Scientist: The target is the protease inhibitor Inh from Hyphomicrobium: MVRTAVSQMLRAVAAGGFALAVGVSCVNVSSANAEPASLTGSWSGNGSISFSSGSKERARCRARFAKTGASSYAMSATCATPSAKVDQSATLYKSGANSYTGSFFNQQYNTGGSIRITVSGRTQSVRLSGEAGSAIFKLRKL

The starting minibinder is: DLTIKEKLEQLSPERLEQLRRKFFAFFKDNFGGPPPKTNAEFLEAVDGISERQFYVFLFFSQFFNN

Folding the sequences together gives this model.
């Protein structure tokens, strides 16, 4: 009986030490509070423009993002297509854990559009949607 | 359908100047020369731009500050 108490204590410590204290509770709590990957930095990749006419053109872009406020980012980008090279800048706003949006309307041409960016690790997906057409880009962090 | 030049000629002088200024980087990047300094120079320079080049620029300008 005396030796049995020591054995039970060792089992309880081993079971308690490995099963209860460490793994399960921390994993559940941590997943609820994780910060997503940051948009900040330099990125490059490719995409496709689908014009409203139905024609398409491939593009390659490099973009840099810098945080400018609590939820705002400045973007500068250079994109090249077979037809033209364009330099662009924009302001983007965080709209979710890994989502960023931008939009504007050009009253002069009654055109406007939206930018949606989703960041996943070192990749980002960009969707451009507007009346003149749409585009999808995949970029990787440099 | 109206040509690019004809569409631009329908804009007010103020709107045309705003668009001309957005094209400054485009002229440097695609032609290597100085950008047109007046609306009249801009309208003449547009004759040298293909429709595809112009619409690629306008497409991106919908989403970005140029």
């Amino acid at each position: 009986m005396v030796r049995t108490a020591v054995s039970q204590m060792l089992r309880a410590v081993a079971a308690g030490g490995f099963a209860l204290a460490v793994g399960v509770s921390c994993v559940n709590v941590s997943s609820a509070n994780a910060e997503p990957a940051s948009l900040t930095g330099s990125w490059s990749g490719n995409g496709s423009i689908s014009f409203s006419s139905g024609s398409k053109e491939r593009a390659r872009c490099r973009a840099r993002f810098a945080k400018t406020g609590a939820s705002s980012y400045a973007m500068s980008a250079t994109c090249a297509t077979p037809s033209a090279k364009v330099d662009q800048s924009a302001t983007l706003y965080k709209s979710g854990a890994n989502s960023y949006t931008g939009s504007f309307f050009n009253q002069q041409y009654n055109t406007g559009g939206s930018i949606r960016i989703t960041v996943s690790g070192r990749t980002q997906s960009v969707r451009l949607s507007g009346e003149a057409g749409s585009a999808i880009f995949k970029l990787r962090k440099l | 359908d109206l040509t690019i030049k004809e569409k631009l000629e329908q804009l007010s002088p103020e709107r045309l100047e705003q668009l001309r200024r957005k094209f400054f980087a485009f002229f440097k990047d695609n032609f290597g020369g100085p950008p047109p300094k007046t609306n009249a120079e801009f309208l003449e320079a547009v004759d040298g731009i293909s429709e595809r080049q112009f619409y690629v620029f306008l497409f991106f300008s919908q989403f970005f500050n140029n």

Colleague: All structures and binding changes here are computed predictions, not measurements.

Scientist: Does glycine in place of the binder's Phe63 favour binding or disfavour it?

Colleague: Disfavours it, the prediction says. Phe63, on helix 4, lies against the target's Gly113 to Ile115 and Leu128 to Gly130. With glycine, the binder cannot be placed reliably, probably because the ring covering those strands is gone.

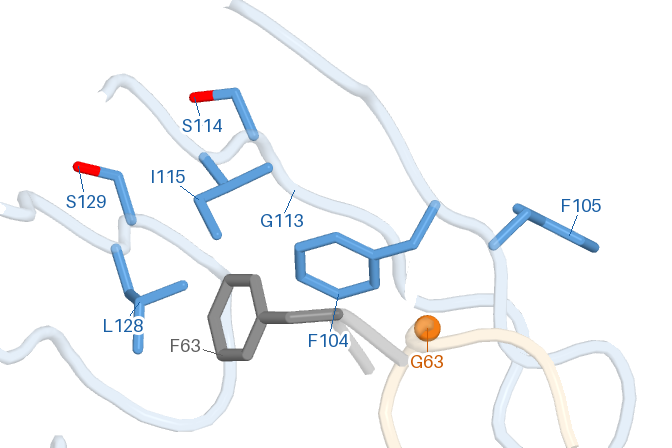
Glycine (orange) in place of Phe63 (gray), with target residues including Gly113, Ile115 and Leu128 in blue. Only one of the repeated predictions is pictured each time, with dashes for its possible hydrogen bonds; the text counts only contacts that most of the models share.

Scientist: Is binding worse or better with glutamate in place of the binder's Arg15?

Colleague: Better, as modelled, making this the running best. Arg15, on helix 2, touches the target's Gln108. In a shifted pose, glutamate pairs with the oppositely charged target Arg11, which the binder's Gln10 and Leu11 also reach.

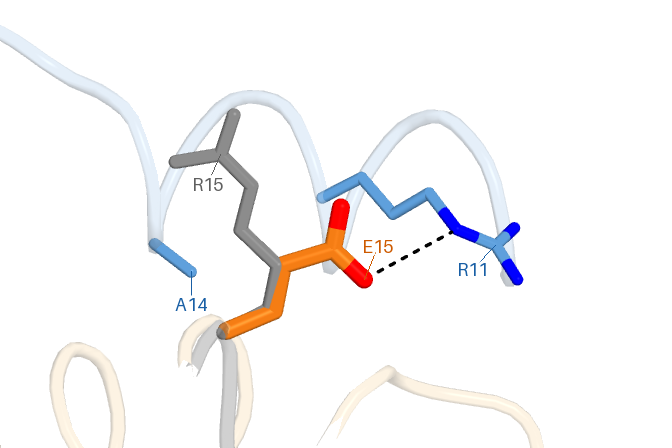
Glutamate in place of Arg15 near target Arg11 and Ala14, with the old binder laid onto the new pose.

Scientist: How does leucine in place of the binder's Val56 change affinity?

Colleague: It is predicted to lower it, so valine stays. On helix 4, Val56 rests against the target's Phe51 and Ala84. Leucine also reaches target Thr81, but the binder moves and loses its salt bridge to target Arg11. The space may suit a smaller side chain.

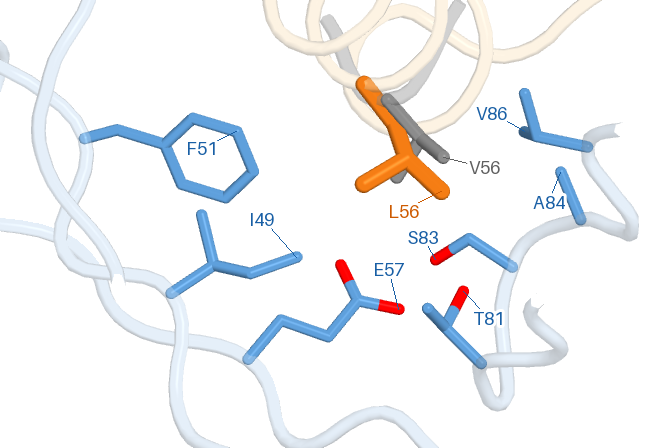
Leucine in place of Val56, beside target Phe51, Thr81 and Ala84.

Scientist: Is valine in place of the binder's Phe63 harmful or helpful?

Colleague: Very harmful, by prediction. In the running best, the ring meets target residues including Phe104, Ile115 and Leu128. Valine, like glycine, leaves the pose uncertain, suggesting that a small hydrophobic group cannot cover this patch.

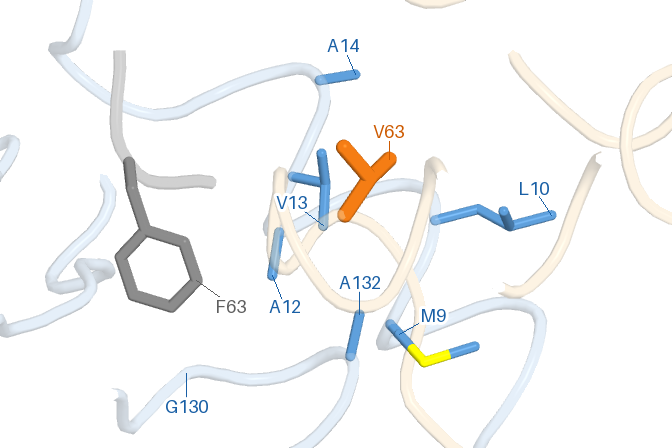
Valine in place of Phe63, laid onto the earlier pose, with target Met9, Gly130 and Ala132.

Scientist: Does isoleucine in place of the binder's Gln62 favour binding or disfavour it?

Colleague: Disfavours it, as computed. Gln62, on helix 4, hydrogen-bonds to the backbone of the target's Glu131 and Ala132. Isoleucine has no amide to do that, and lies against target Tyr109, Thr111 and Gly112 in an altered pose.

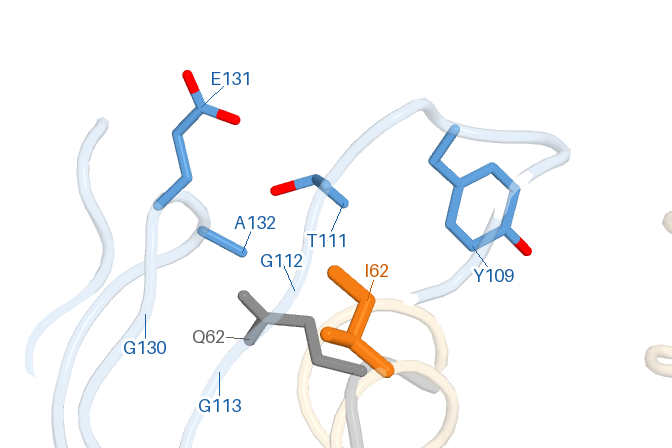
Isoleucine in place of Gln62, with target Tyr109, Thr111, Glu131 and Ala132.

Scientist: Is binding worse or better with arginine in place of the binder's Asp29?

Colleague: Better, the prediction says, and it joins Glu15 in the running best. Asp29, on helix 2, sits near the target's similarly negative Asp87. Arginine forms a salt bridge with that residue and touches target Lys85, probably turning repulsion into attraction. The pose shifts, and the binder's Gln10 and Leu11 leave target Arg11.

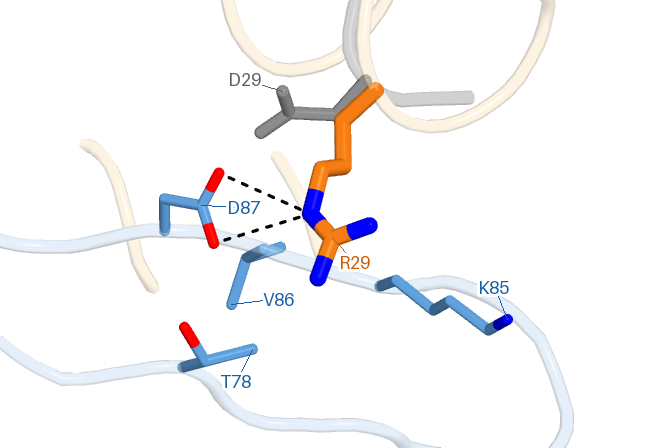
Arginine in place of Asp29, beside target Lys85 and Asp87.

Scientist: How does methionine in place of the binder's Phe59 change affinity?

Colleague: It is expected to lower it. Phe59, on helix 4, spans the target's Ile49, Phe51, Leu128 and Gly133 to Ala135. Methionine keeps most of these but misses Ile49 and Phe51, which may take a broad ring to reach.

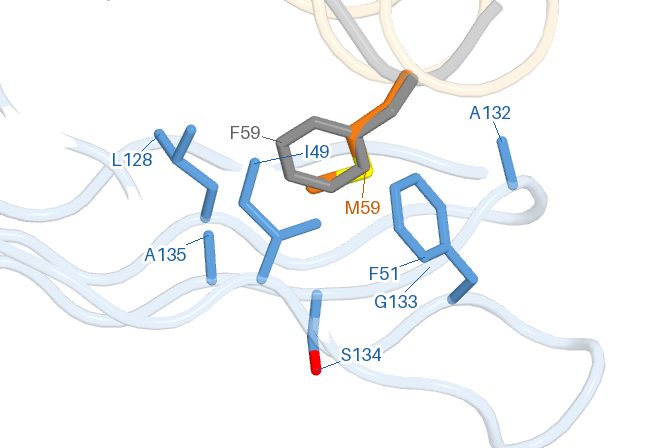
Methionine in place of Phe59, among target Ile49, Phe51, Leu128 and Ala135.

Scientist: Is valine in place of the binder's Phe26 harmful or helpful?

Colleague: Harmful, as modelled. Phe26 extends from helix 2 to the target's Val86. Valine makes no lasting contact with the target, presumably because it is too short.

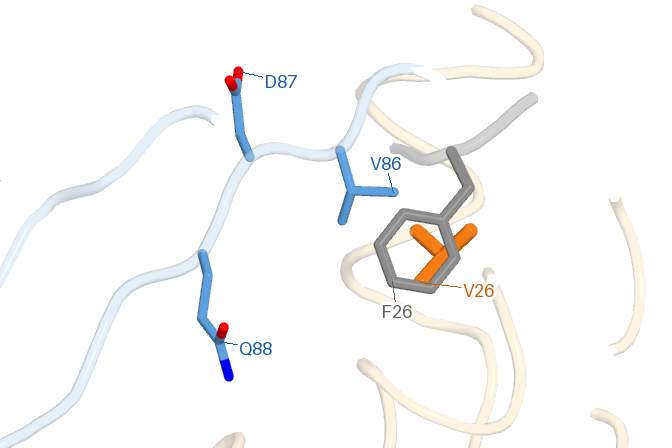
Valine in place of Phe26, near target Val86, Asp87 and Gln88.

Scientist: Does isoleucine in place of the binder's Phe64 favour binding or disfavour it?

Colleague: Favours it, by prediction, so the mutation is carried forward with Glu15 and Arg29. Phe64, in the loop after helix 4, only grazes the target's Gln88, Ser89 and Phe104. Isoleucine just brushes Gln88 and Phe104, so the contacts don't explain the gain.

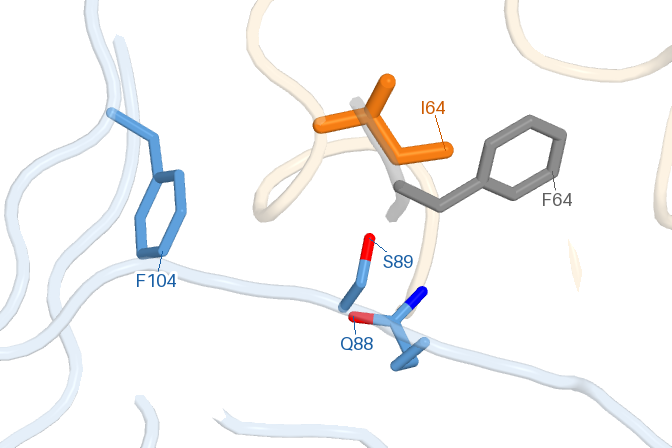
Isoleucine in place of Phe64, near target Gln88, Ser89 and Phe104.

Scientist: Is binding worse or better with leucine in place of the binder's Glu15?

Colleague: Neither; predicted binding is about the same, and glutamate stays. By this round Glu15 lies against the target's Tyr109, while leucine meets target Gln107 and Gln108. Negative charge seems dispensable here, so the earlier gain may have owed more to removing arginine.

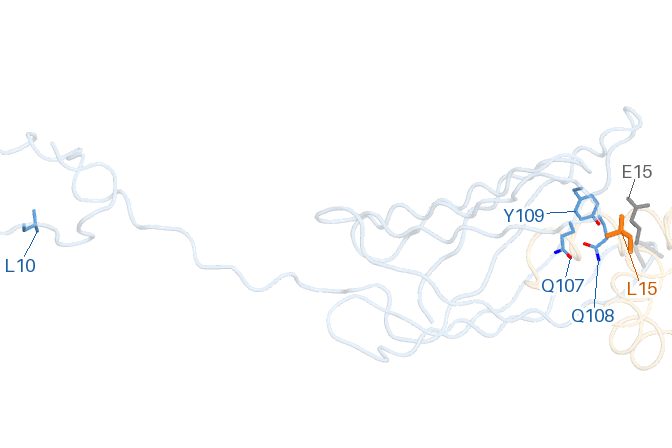
Leucine in place of Glu15, with target Gln107, Gln108 and Tyr109.

Scientist: How does glutamine in place of the binder's Ile4 change affinity?

Colleague: Computed affinity is about unchanged, and the running best keeps isoleucine. Neither residue at this helix 1 position touches the target consistently, which may be why polarity matters little.

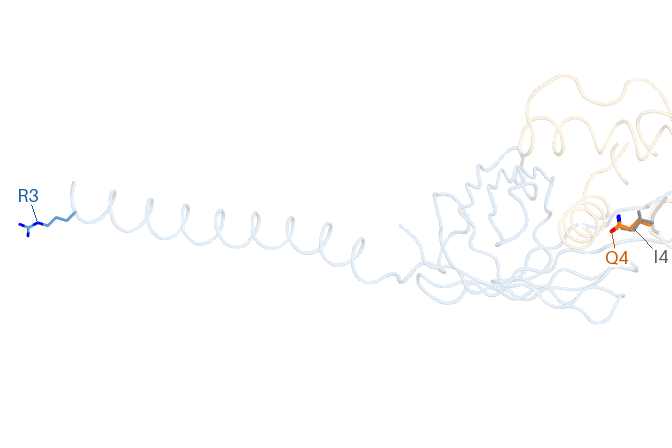
Glutamine in place of Ile4, with target Arg3.

Scientist: Is glutamine in place of the binder's Phe26 harmful or helpful?

Colleague: Strongly harmful, the prediction says. Glutamine trades the ring's contact with target Val86 for a hydrogen bond to target Gln88. Taken with the valine result, this suggests the position needs both reach and a nonpolar surface.

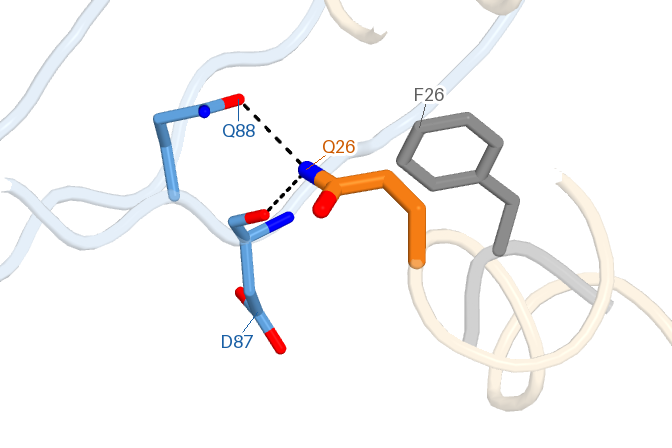
Glutamine in place of Phe26 near target Asp87 and Gln88, with the old binder laid onto the new pose.

Scientist: Does methionine in place of the binder's Gln62 favour binding or disfavour it?

Colleague: Disfavours it, as modelled. Methionine still touches the target's Gly130 and Ala132, but the pose moves and the hydrogen bonds to the target backbone vanish. Isoleucine loses them too, so glutamine's amide is probably what counts.

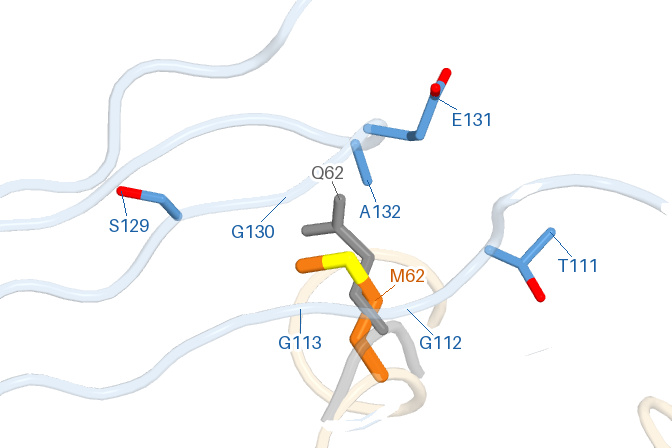
Methionine in place of Gln62, beside target Gly130, Glu131 and Ala132.

Scientist: Is binding worse or better with arginine in place of the binder's Phe54?

Colleague: Far worse, by prediction. Phe54, on helix 4, has no consistent target partner, yet arginine leaves no dependable pose. Interface contacts don't explain that; perhaps the ring supports the binder's own fold, where a charge would fit poorly.

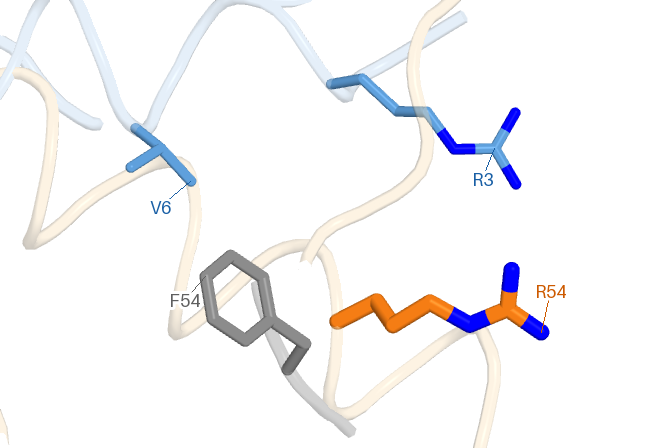
Arginine in place of Phe54, laid onto the earlier pose, with target Arg3 and Val6.

Scientist: How does tryptophan in place of the binder's Phe59 change affinity?

Colleague: It lowers predicted affinity sharply. Tryptophan keeps phenylalanine's partners and adds a hydrogen bond to the backbone of target Ser134. However, the binder shifts, and its Arg29 loses the salt bridge to target Asp87. The larger ring may fit only at the expense of contacts elsewhere.

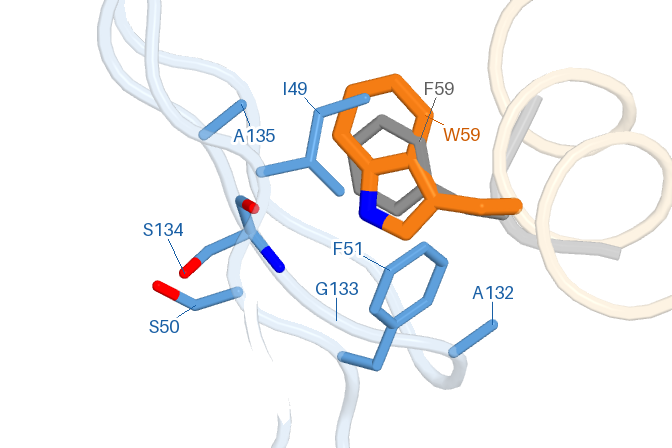
Tryptophan in place of Phe59, among target Ile49, Phe51 and Ser134.

Scientist: Is valine in place of the binder's Leu19 harmful or helpful?

Colleague: Harmful, as computed. Neither side chain on helix 2 holds a target contact, but the pose changes and the binder's Arg29 again loses its salt bridge. The effect looks indirect, possibly because valine suits helices less well than leucine.

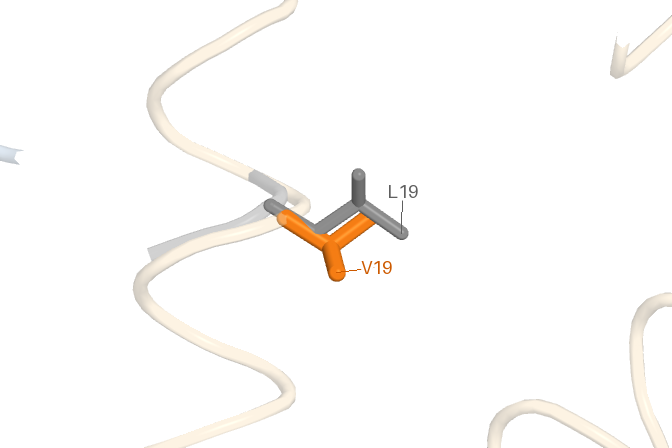
Valine in place of Leu19, with the old binder laid onto the new pose.

Scientist: Does serine in place of the binder's Thr3 favour binding or disfavour it?

Colleague: Neither, the prediction suggests, so threonine stays. Both are small hydroxyl-bearing residues, and neither engages the target steadily from this loop at the start of the chain.

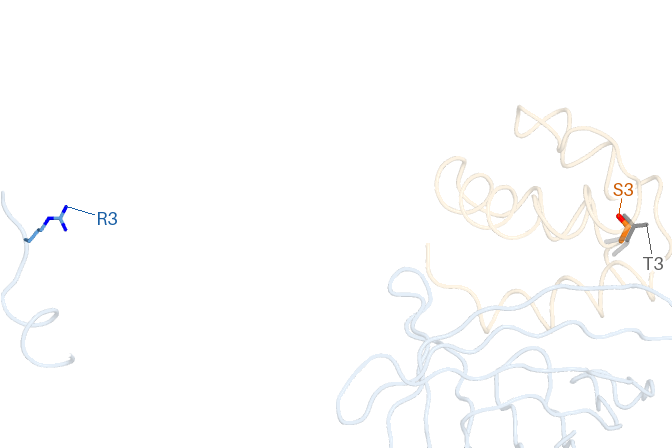
Serine in place of Thr3, with target Arg3.

Scientist: Is binding worse or better with tryptophan in place of the binder's Leu58?

Colleague: Much worse, as modelled. Both touch the target's Ala132 from helix 4, but with tryptophan the binder repositions: its Arg29 loses the bridge to target Asp87, and its Asn30 leaves target Ala84. The added bulk is a likely cause.

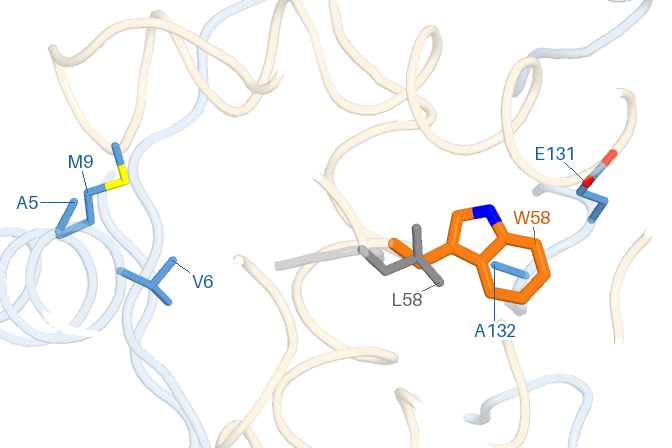
Tryptophan in place of Leu58, with target Val6, Met9, Glu131 and Ala132.

Scientist: Which design is best overall?

Colleague: The one with glutamate in place of Arg15, arginine in place of Asp29 and isoleucine in place of Phe64. It is predicted to bind far better than the start, with a confidently modelled interface.

Its sequence is: DLTIKEKLEQLSPEELEQLRRKFFAFFKRNFGGPPPKTNAEFLEAVDGISERQFYVFLFFSQFINN

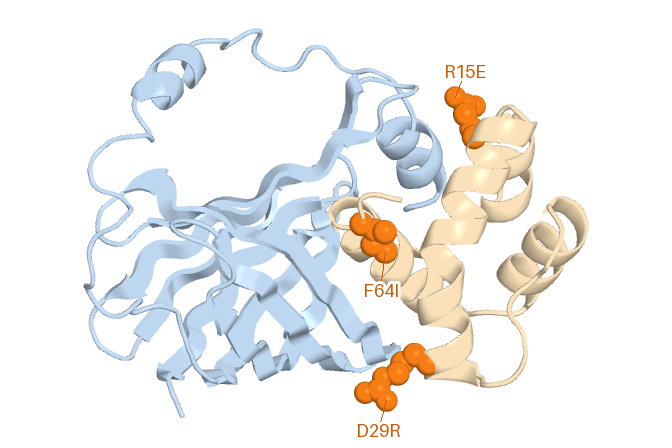
The final complex, with the target pale blue, the binder pale orange, and the binder's Glu15, Arg29 and Ile64 as orange spheres.

Scientist: What does this target want from a binder?

Colleague: The predictions favour closely fitted hydrophobic side chains on helix 4: Phe59 against target Ile49 and Phe51, Phe63 over target Ile115 and Leu128, and a compact Val56 beside target Ala84. Next to these, they favour the binder's Gln62, whose amide bonds to the backbone of a target loop. On helix 2, they prefer Phe26 against target Val86 and a positive Arg29 facing target Asp87. Glutamate and leucine serve about equally at binder position 15, and isoleucine beats phenylalanine at 64.

They argue against shrinking the binder's rings at 26, 59 and 63, adding bulk at 56, 58 and 59, making 62 nonpolar, or putting a negative charge at 29. They also favour keeping the binder's Leu19 and Phe54, although neither has a lasting target contact in the best design.